Designing an antibody against a Tsi6 domain-containing protein

The target, a Tsi6 domain-containing protein from Cellvibrionaceae, has this sequence: MNLLNVERAALQAIDKFTNQKIINTNDPSIQSILAQLNFIASCAKQGKNPRSSLPEGKSFTYGIISSREFASPDELELKKYLIEVDKELYPEAYKS

The starting binder is an antibody Fv: VH: QVQLVQSGAEVKKPGSSVKVSCKASGGSFRNYIVSWVRQAPGQGLEWMGGIFVIFNKANYAQKFQGRVTITADESSAYMELSSLRSEDTAVYYCATTGNSGLYWASAYWGQGTLVTVSS VL: DIQMTQSPSTLSASVGDRVTITCRASQNIDNNLAWYQQKPGKAPNLLIYKASNLFTGVPSRFSGSGSGTEFTLTISSLQPDDLATYYCQQLYPPATFGQGTKVEVK

The two are predicted to dock like this:
């Protein structure tokens, strides 16, 4: 895991989600994604692994939320930024 | 719009503790980042700590580490400061990013809670 | 903790003047900086987030610039309503504030 890349990907996702008109950022599911991205970015900036910084028994849910709720072409474009975060956060899951 | 309503003013003796509450109006703030900021009379703003409510995970300024505890539930956040000294006399604010993805930037502020520590 | 140094501490200017307030970080904070206005007896108000983004409802005479370690808040044409103290805040935990800049109208 490269924490500098994690931070960059998380901040880029936050920027794309907040600088668009496709989805309502007041939607609770979108707010959950943004809160998680802010947590990830904050951990990475402090030199901390975001995965091990979670409380015991908690996991990131941005992937489940986007898979369940994003369907339109414009929404799937936003999902690509979450996929980039996921690749940096779980690099072992993206290797053959 | 988010409205934050804080608990009332308190007068405390040195060595005691104070717990200030901050209630969000209009529903859950589970996805909020809530900060606690204080301001002594005639002084600037001082960040004490903050909490990622979604994960109940707090961060503290080094100056307050060991004396401050920040917690939250579905609609309220709490800040407890222990081992109070006269220097802790200040207005204590809660503040939040709200729902706008503003990083840690505090868009919405409570009205402030005056805590007076006197012998 | 990252130290934030504001200058000047106090600024006196006339209505219509261009006002610039500077904030310096002790280490690189990228663009993770906010500016606040505080009027006497009131809670602070957010003006600028992410160094240069104007918060909703803030008059367009306010602008922010900078990245890395040096940041500025500019008021293009000072109004009487701009009498306040201004604070910068870096946004990486622990999120520290500058000491403040008191703006007075001549």
């Amino acid at each position: 895991m490269n924490l500098l890349n994690v931070e960059r990907a998380a901040l880029q996702a936050i920027d794309k989600f907040t600088n668009q008109k496709i989805i309502n950022t007041n939607d609770p599911s979108i707010q959950s994604i943004l809160a998680q991205l802010n947590f990830i970015a904050s951990c990475a900036k402090q030199g901390k692994n975001p995965r091990s910084s979670l409380p015991e028994g908690k996991s990131f849910t941005y992937g489940i939320i986007s898979s369940r709720e994003f369907a339109s072409p414009d929404e799937l474009e936003l999902k690509k930024y979450l996929i980039e975060v996921d690749k940096e956060l779980y690099p072992e899951a993206y290797k053959s | 719009q988010v409205q934050l309503v804080q608990s009332g003013a308190e007068v405390k003796k040195p060595g005691s503790s104070v717990k200030v509450s901050c209630k969000a109006s209009g529903g859950s703030f589970r996805n909020y980042i809530v900060s606690w900021v204080r301001q002594a009379p005639g002084q600037g703003l001082e960040w004490m700590g903050g909490i990622f409510v979604i994960f109940n995970k707090a961060n503290y300024a080094q100056k307050f580490q060991g004396r401050v505890t920040i917690t939250a539930d579905e609609s309220s956040a709490y800040m407890e400061l222990s081992s109070l000294r006269s220097e802790d006399t200040a207005v204590y604010y809660c503040a939040t990013t709200g729902n706008s993805g503003l990083y840690w930037a505090s868009a919405y502020w409570g009205q402030g809670t005056l805590v007076t520590v006197s012998s | 903790d990252i130290q934030m140094t504001q200058s000047p501490s106090t600024l006196s200017a006339s209505v219509g003047d261009r006002v610039t307030i500077t904030c310096r970080a002790s280490q690189n904070i990228d663009n993770n900086l906010a500016w606040y206005q505080q009027k006497p007896g009131k809670a602070p108000n957010l003006l600028i987030y992410k160094a240069s983004n104007l918060f909703t409802g803030v008059p367009s005479r306010f602008s922010g610039s900078g990245s890395g370690t040096e940041f500025t808040l500019t008021i293009s044409s000072l109004q009487p309503d701009d009498l306040a103290t201004y604070y910068c805040q870096q946004l990486y935990p622990p999120a520290t504030f500058g000491q403040g800049t008191k703006v007075e109208v001549k």

Numbering runs sequentially along each chain, without an antibody numbering scheme. The site is mostly helical, centered on target residues P28 to Q46, with the E7 to T18 stretch on one side and the L54 to F60 loop on the other. All structures and changes in binding described here are computed, not measured.

Step 1. Heavy-chain K57M changes a lysine lying against target F39, and light-chain P93V a proline grazing target S42 and Q46. Given these mutations, the variant is expected to surpass the starting design in binding, and it becomes the running best. Methionine keeps the F39 contact and valine packs against Q46, although light-chain Y92 loses its hydrogen bond to target E7. An uncharged neighbor may suit the F39 ring better, but either mutation could explain the gain.

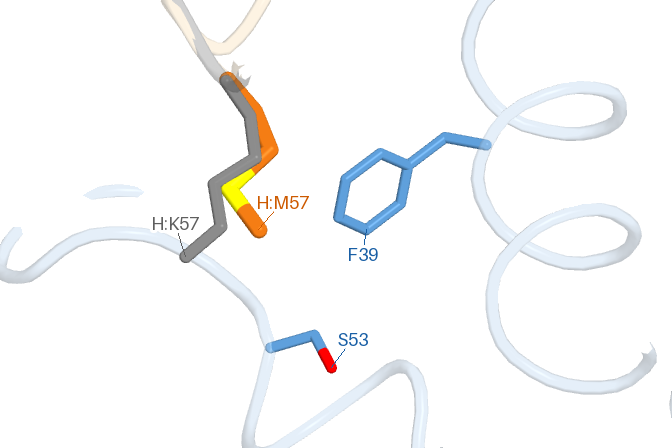
Heavy-chain K57M near target F39 and S53, with the old side chain gray, the new one orange and target residues blue. In every panel, a dashed line is a polar contact in that particular model; the description keeps to bonds found in a majority of the models.

Step 2. Heavy-chain I54L alters a residue packed against target S32, A35 and Q36, while heavy-chain N99Q lengthens one that skims target Q31. For this pair, predicted binding is much lower. Both new side chains make only glancing contact, and heavy-chain I33 and F52 lose their packing on target N38 and S42, respectively. The central helix may be held less snugly, though neither mutation can be singled out.

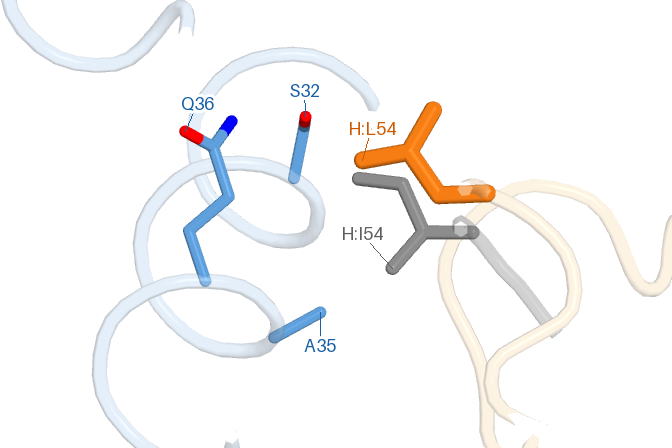
Heavy-chain I54L beside target S32, A35 and Q36.

Step 3. Heavy-chain S28L replaces a serine brushing target P28 and Q31. Heavy-chain N31H replaces an asparagine that hydrogen-bonds to the target P28 backbone and rests on Q31 and S32. Our model estimates that the pair sharply diminishes binding. Leucine packs on P28 and histidine keeps the Q31 and S32 contacts, but the hydrogen bond disappears. Added bulk may fit poorly at this end of the helix.

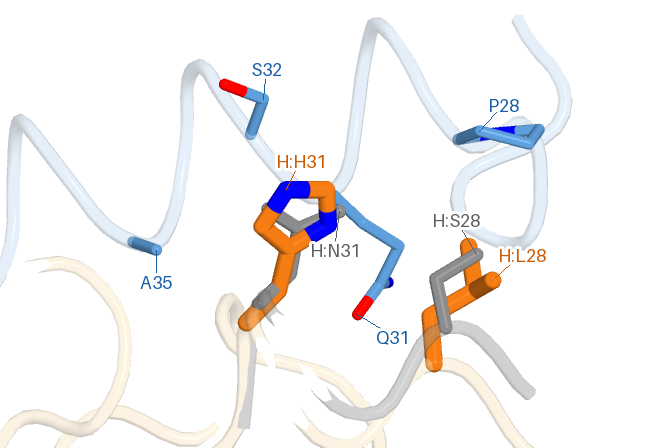
Heavy-chain N31H and S28L with target P28, Q31, S32 and A35.

Step 4. Heavy-chain I33L changes a residue packed on target N38, and heavy-chain G98P a glycine just reaching target Q31. The variant is expected to fall far short of the running best. Neither new residue holds a steady contact, and heavy-chain N31 loses its bond to target P28. Leucine branches differently and proline restricts the backbone, so either could unsettle these loops.

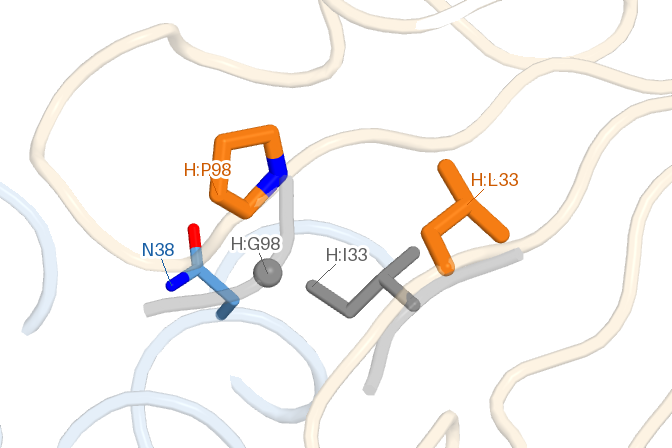
Heavy-chain I33L and G98P near target N38.

Step 5. Heavy-chain Y103H swaps a ring lightly touching target N38, A41 and S42, and light-chain V93L enlarges the residue on target Q46. For these mutations, modelled binding is lower. Histidine packs on target I14, leucine shifts to S42, and heavy-chain I54 leaves target Q36. Several hydrogen bonds appear elsewhere, so the contacts do not readily explain the decline.

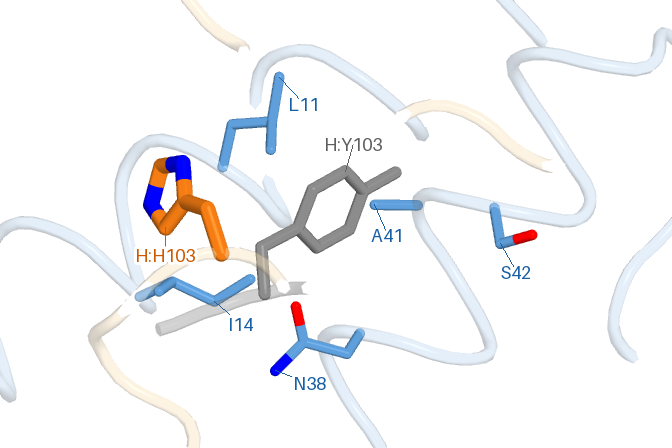
Heavy-chain Y103H among target L11, I14, N38, A41 and S42.

Step 6. Heavy-chain I33V shortens the side chain on target N38, and heavy-chain S100N enlarges a serine grazing target L34. Our model estimates that binding diminishes. Valine has no lasting contact, and asparagine only brushes target T18, Q31 and L34. Both replacements for heavy-chain I33 lose N38, which suggests that isoleucine's shape matters, although neither is tested alone.

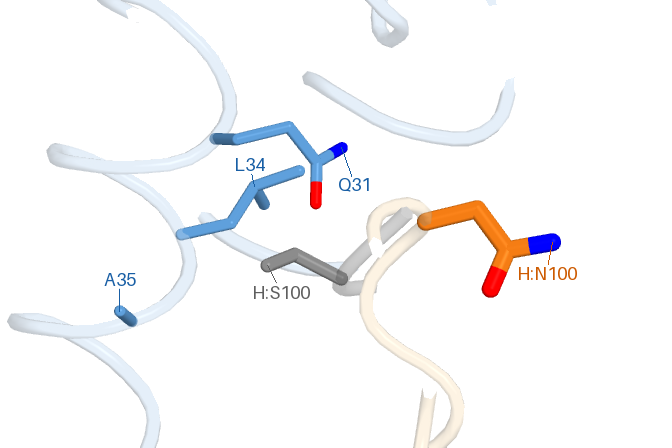
Heavy-chain S100N near target Q31, L34 and A35.

Step 7. Heavy-chain M57V changes the methionine on target F39, and light-chain N32Y an asparagine with no steady contact. The variant is expected to surpass the running best, and it takes over that role. Valine packs on target F39 and P55, while tyrosine reaches target L11. A few contacts fade elsewhere, including heavy-chain F55 with target P55, but covering the hydrophobic L11 plausibly helps outweigh them.

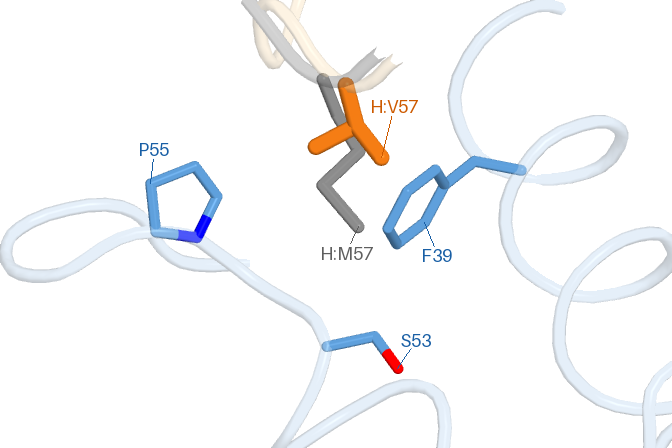
Heavy-chain M57V with target F39, S53 and P55.

Step 8. Heavy-chain F55L replaces a ring set against target Q36, F39, L54 and F60, while heavy-chain S100K replaces a serine skimming target Q31 and L34. Predicted binding is much lower. Leucine loses F60 while keeping the others, and lysine merely grazes target T18. The hydrophobic patch probably favors a full aromatic ring, and a charge near L34 may add to the cost.

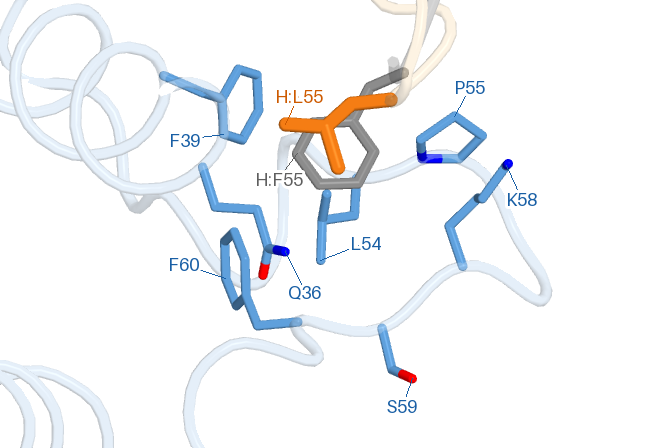
Heavy-chain F55L among target Q36, F39, L54, P55 and F60.

Step 9. Heavy-chain N31R changes the asparagine bonded to the target P28 backbone and packed on Q31 and S32. Light-chain Y32F removes the hydroxyl from the ring on target L11. Our model estimates weaker binding. Arginine adds target A35 but gives up the hydrogen bond, and phenylalanine packs on target L11 and K45. The extra packing may not repay the loss of well-placed polar groups.

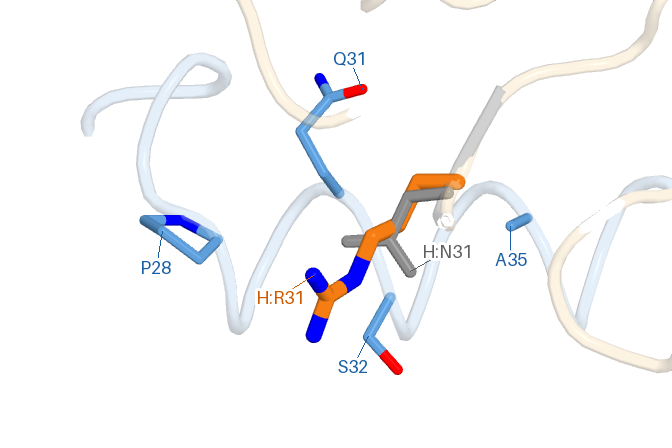
Heavy-chain N31R with target P28, Q31, S32 and A35.

Step 10. Heavy-chain F55Y adds a hydroxyl to the ring on target Q36, F39, L54 and F60, and heavy-chain G101S changes a glycine brushing target T18 and L34. The variant is expected to roughly equal the running best, which stays in place. Tyrosine keeps F39, L54 and F60 and trades Q36 for target P55 and K58, while serine touches only lightly. Preserving the ring probably preserves what matters here.

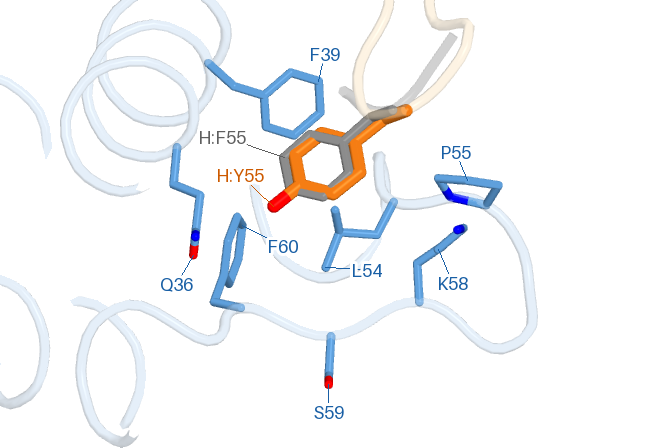
Heavy-chain F55Y among target Q36, F39, L54, P55, K58 and F60.

Step 11. Heavy-chain G101R replaces that same glycine near target T18 and L34, and light-chain L91M a leucine without steady target contact. For this pair, computed binding is essentially steady, and neither mutation is kept. Arginine just reaches T18 and methionine finds no partner, so both probably contribute little to the interface.

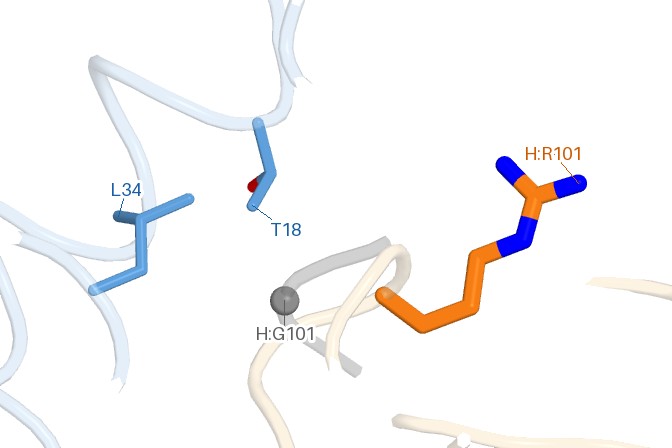
Heavy-chain G101R near target T18 and L34.

Step 12. Heavy-chain F52T removes the ring on target N38, F39 and S42, and heavy-chain F55A the ring on target Q36, F39, L54 and F60. Our model estimates that binding drops steeply. It cannot place the antibody reliably, so new contacts are unknown. The two rings likely form an anchor around F39, though their separate shares are unresolved.

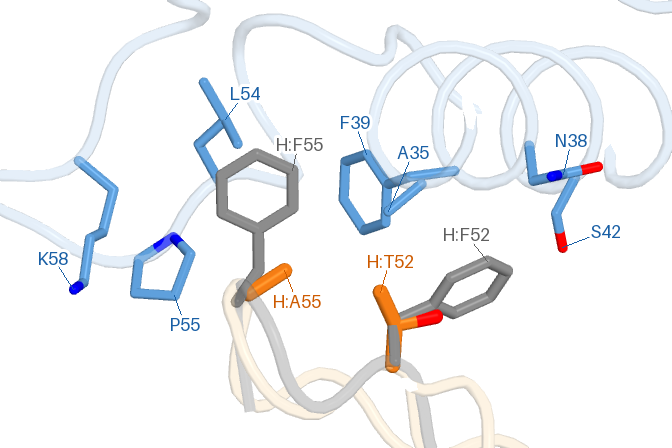
Heavy-chain F55A and F52T, laid onto the earlier design's pose, with target N38, F39, S42 and L54.

Step 13. Heavy-chain G101A adds a methyl group near target T18 and L34. Heavy-chain Y103R replaces a tyrosine that now packs on target N38 and hydrogen-bonds to K45. The variant is expected to fall far below the running best. Again no dependable pose emerges. Since heavy-chain position 101 tolerates serine and arginine, Y103R is the likelier cause, perhaps because it puts positive charge near K45.

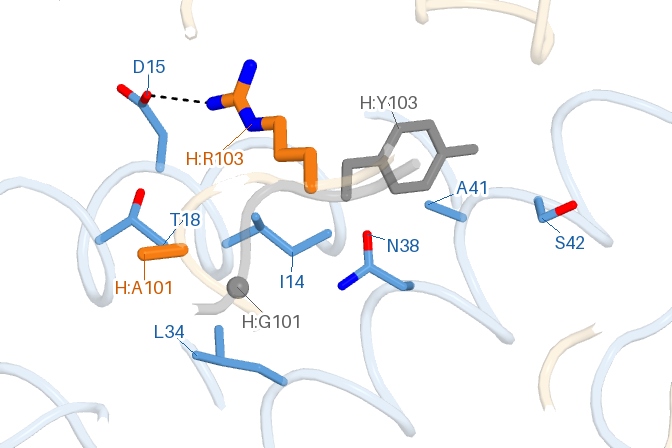
Heavy-chain Y103R and G101A with target I14, D15, T18, L34 and N38.

Step 14. Heavy-chain N99T changes a residue grazing target N26 and Q31, and heavy-chain Y103I the tyrosine on target N38 and K45. Predicted binding is about the same, so the running best stands. Threonine packs on Q31 and isoleucine on target I14. This new packing may offset the loss of the tyrosine's contacts.

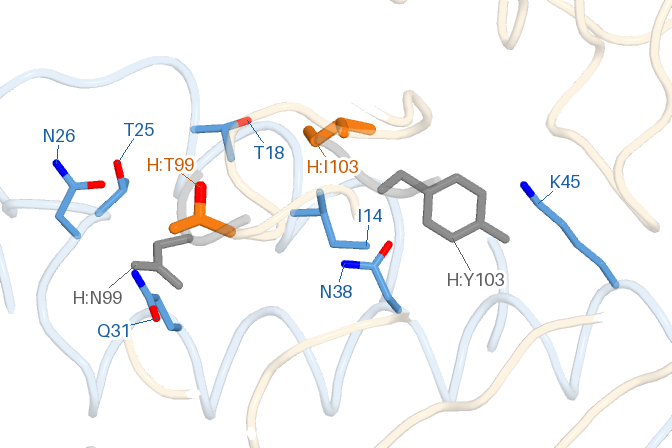
Heavy-chain Y103I and N99T with target I14, N26, Q31, N38 and K45.

Step 15. Heavy-chain I54L changes a residue now packed on target A35. Light-chain Y92P replaces a tyrosine that rests on target K45 and is again hydrogen-bonded to E7. Our model estimates that the pair boosts binding, making this the running best. Leucine touches only lightly, while proline packs on target S42 and K45. Heavy-chain Y103 leaves target N38 and hydrogen-bonds to D15, and heavy-chain W104 packs on target L11 and bonds to the N38 backbone. The compact proline may let the neighboring heavy-chain loop settle closer. I54L also appears in step 2, so its partner mutation or background evidently matters.

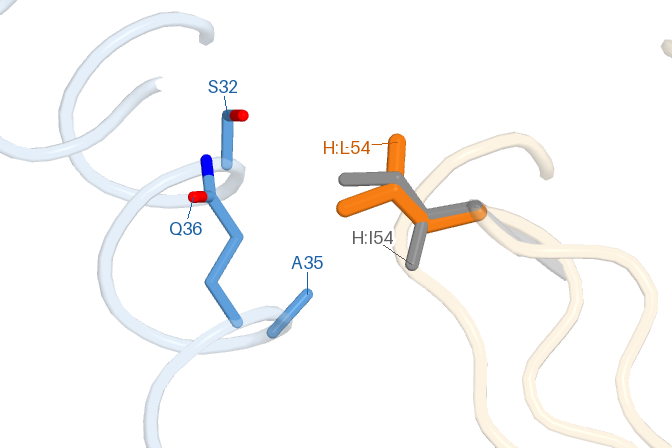
Heavy-chain I54L beside target S32, A35 and Q36.

Step 16. Heavy-chain S100D changes a serine now packed on target L34, and light-chain V93P restores the original proline in place of the valine on target Q46. The variant is expected to fall short of the running best. Aspartate leaves L34 and only skims target T18, while a backbone hydrogen bond replaces the packing on Q46. A carboxylate is probably a poor neighbor for leucine, though losing valine may also count.

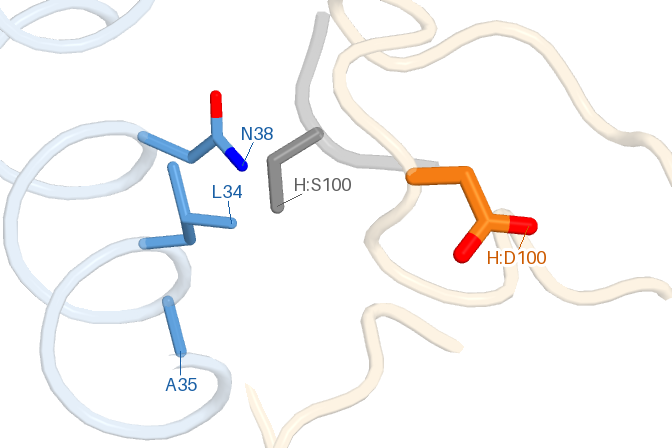
Heavy-chain S100D near target L34, A35 and N38.

Step 17. Heavy-chain G101Y replaces a glycine brushing target I14 and T18, and light-chain K50N a lysine that forms a salt bridge with target D15. For these mutations, modelled binding is lower. Tyrosine packs on target N38, but asparagine makes no stable contact. Given the earlier tolerance at heavy-chain position 101, the broken charge pair is the likelier explanation.

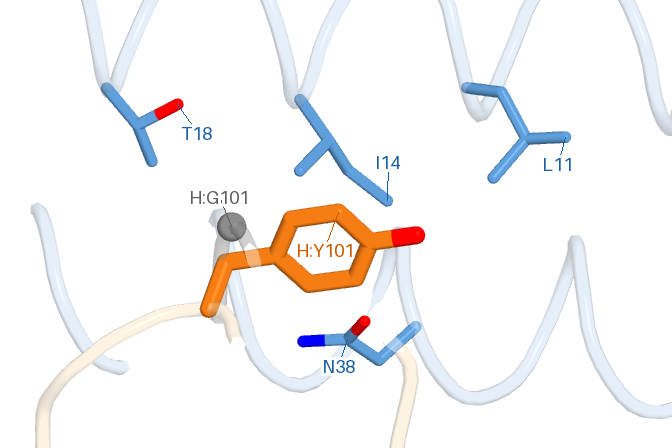
Heavy-chain G101Y among target L11, I14, T18 and N38.

Step 18. Heavy-chain N31T changes a residue now packed on target Q31, S32 and A35, and heavy-chain L54Y one grazing target S32, A35, Q36 and K58. Our model estimates little change in binding, and the running best remains. Threonine keeps Q31 and A35, while tyrosine packs on S32, A35 and Q36 and hydrogen-bonds to Q36. The richer contacts bring no clear predicted gain, and it is unclear why.

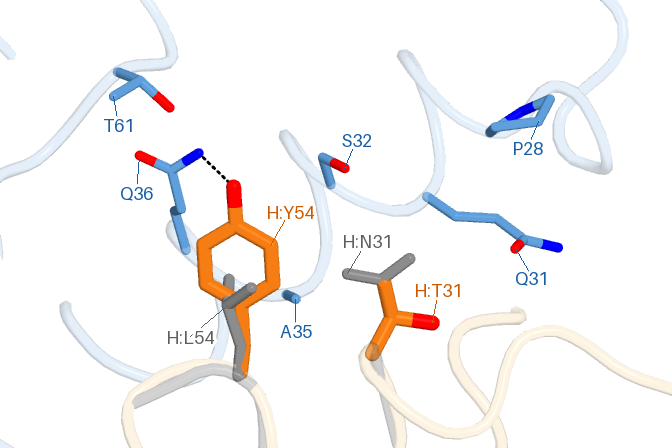
Heavy-chain L54Y and N31T with target Q31, S32, A35 and Q36.

The best design overall comes from step 15 and carries heavy-chain I54L and K57V with light-chain N32Y, Y92P and P93V. It is predicted to bind far better than the start, with a confidently modelled interface. Its sequence is: VH: QVQLVQSGAEVKKPGSSVKVSCKASGGSFRNYIVSWVRQAPGQGLEWMGGIFVLFNVANYAQKFQGRVTITADESSAYMELSSLRSEDTAVYYCATTGNSGLYWASAYWGQGTLVTVSS VL: DIQMTQSPSTLSASVGDRVTITCRASQNIDNYLAWYQQKPGKAPNLLIYKASNLFTGVPSRFSGSGSGTEFTLTISSLQPDDLATYYCQQLPVPATFGQGTKVEVK

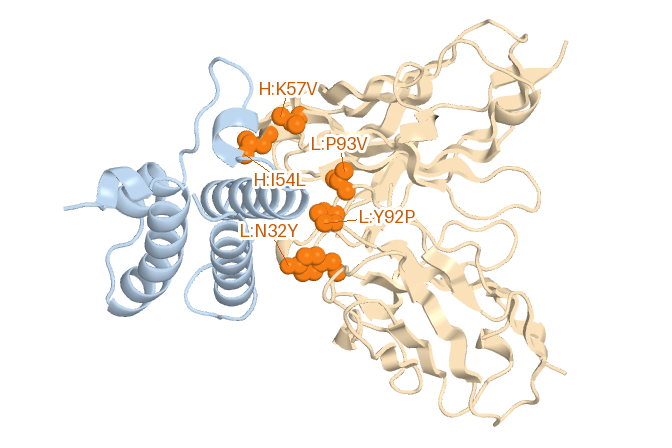
The final complex, with the target pale blue, the binder pale orange and side chains that differ from the start as orange spheres.

What does this target want from a binder? With the caution that the mutations come in pairs, the predictions favor a hydrophobic anchor around target F39: phenylalanine at heavy-chain 52, phenylalanine or tyrosine at 55, and valine at 57. Along the central helix they favor heavy-chain I33, a modest polar residue at heavy-chain 31, and the small heavy-chain S100 against target L34.

On the other flank, they favor light-chain Y32 and heavy-chain Y103 and W104 over target L11. Polar partners complete this patch: light-chain Y32 bonds to target E7, light-chain K50 and heavy-chain Y103 engage target D15, and light-chain D30 pairs with target K45, despite lying near the like-charged E7. Compact light-chain P92 and V93 cover target S42, K45 and Q46.

The predictions argue against stripping the anchor's rings, placing large residues at heavy-chain 31, putting larger or charged ones at heavy-chain 100, using arginine at heavy-chain 103, or breaking the salt bridge to target D15.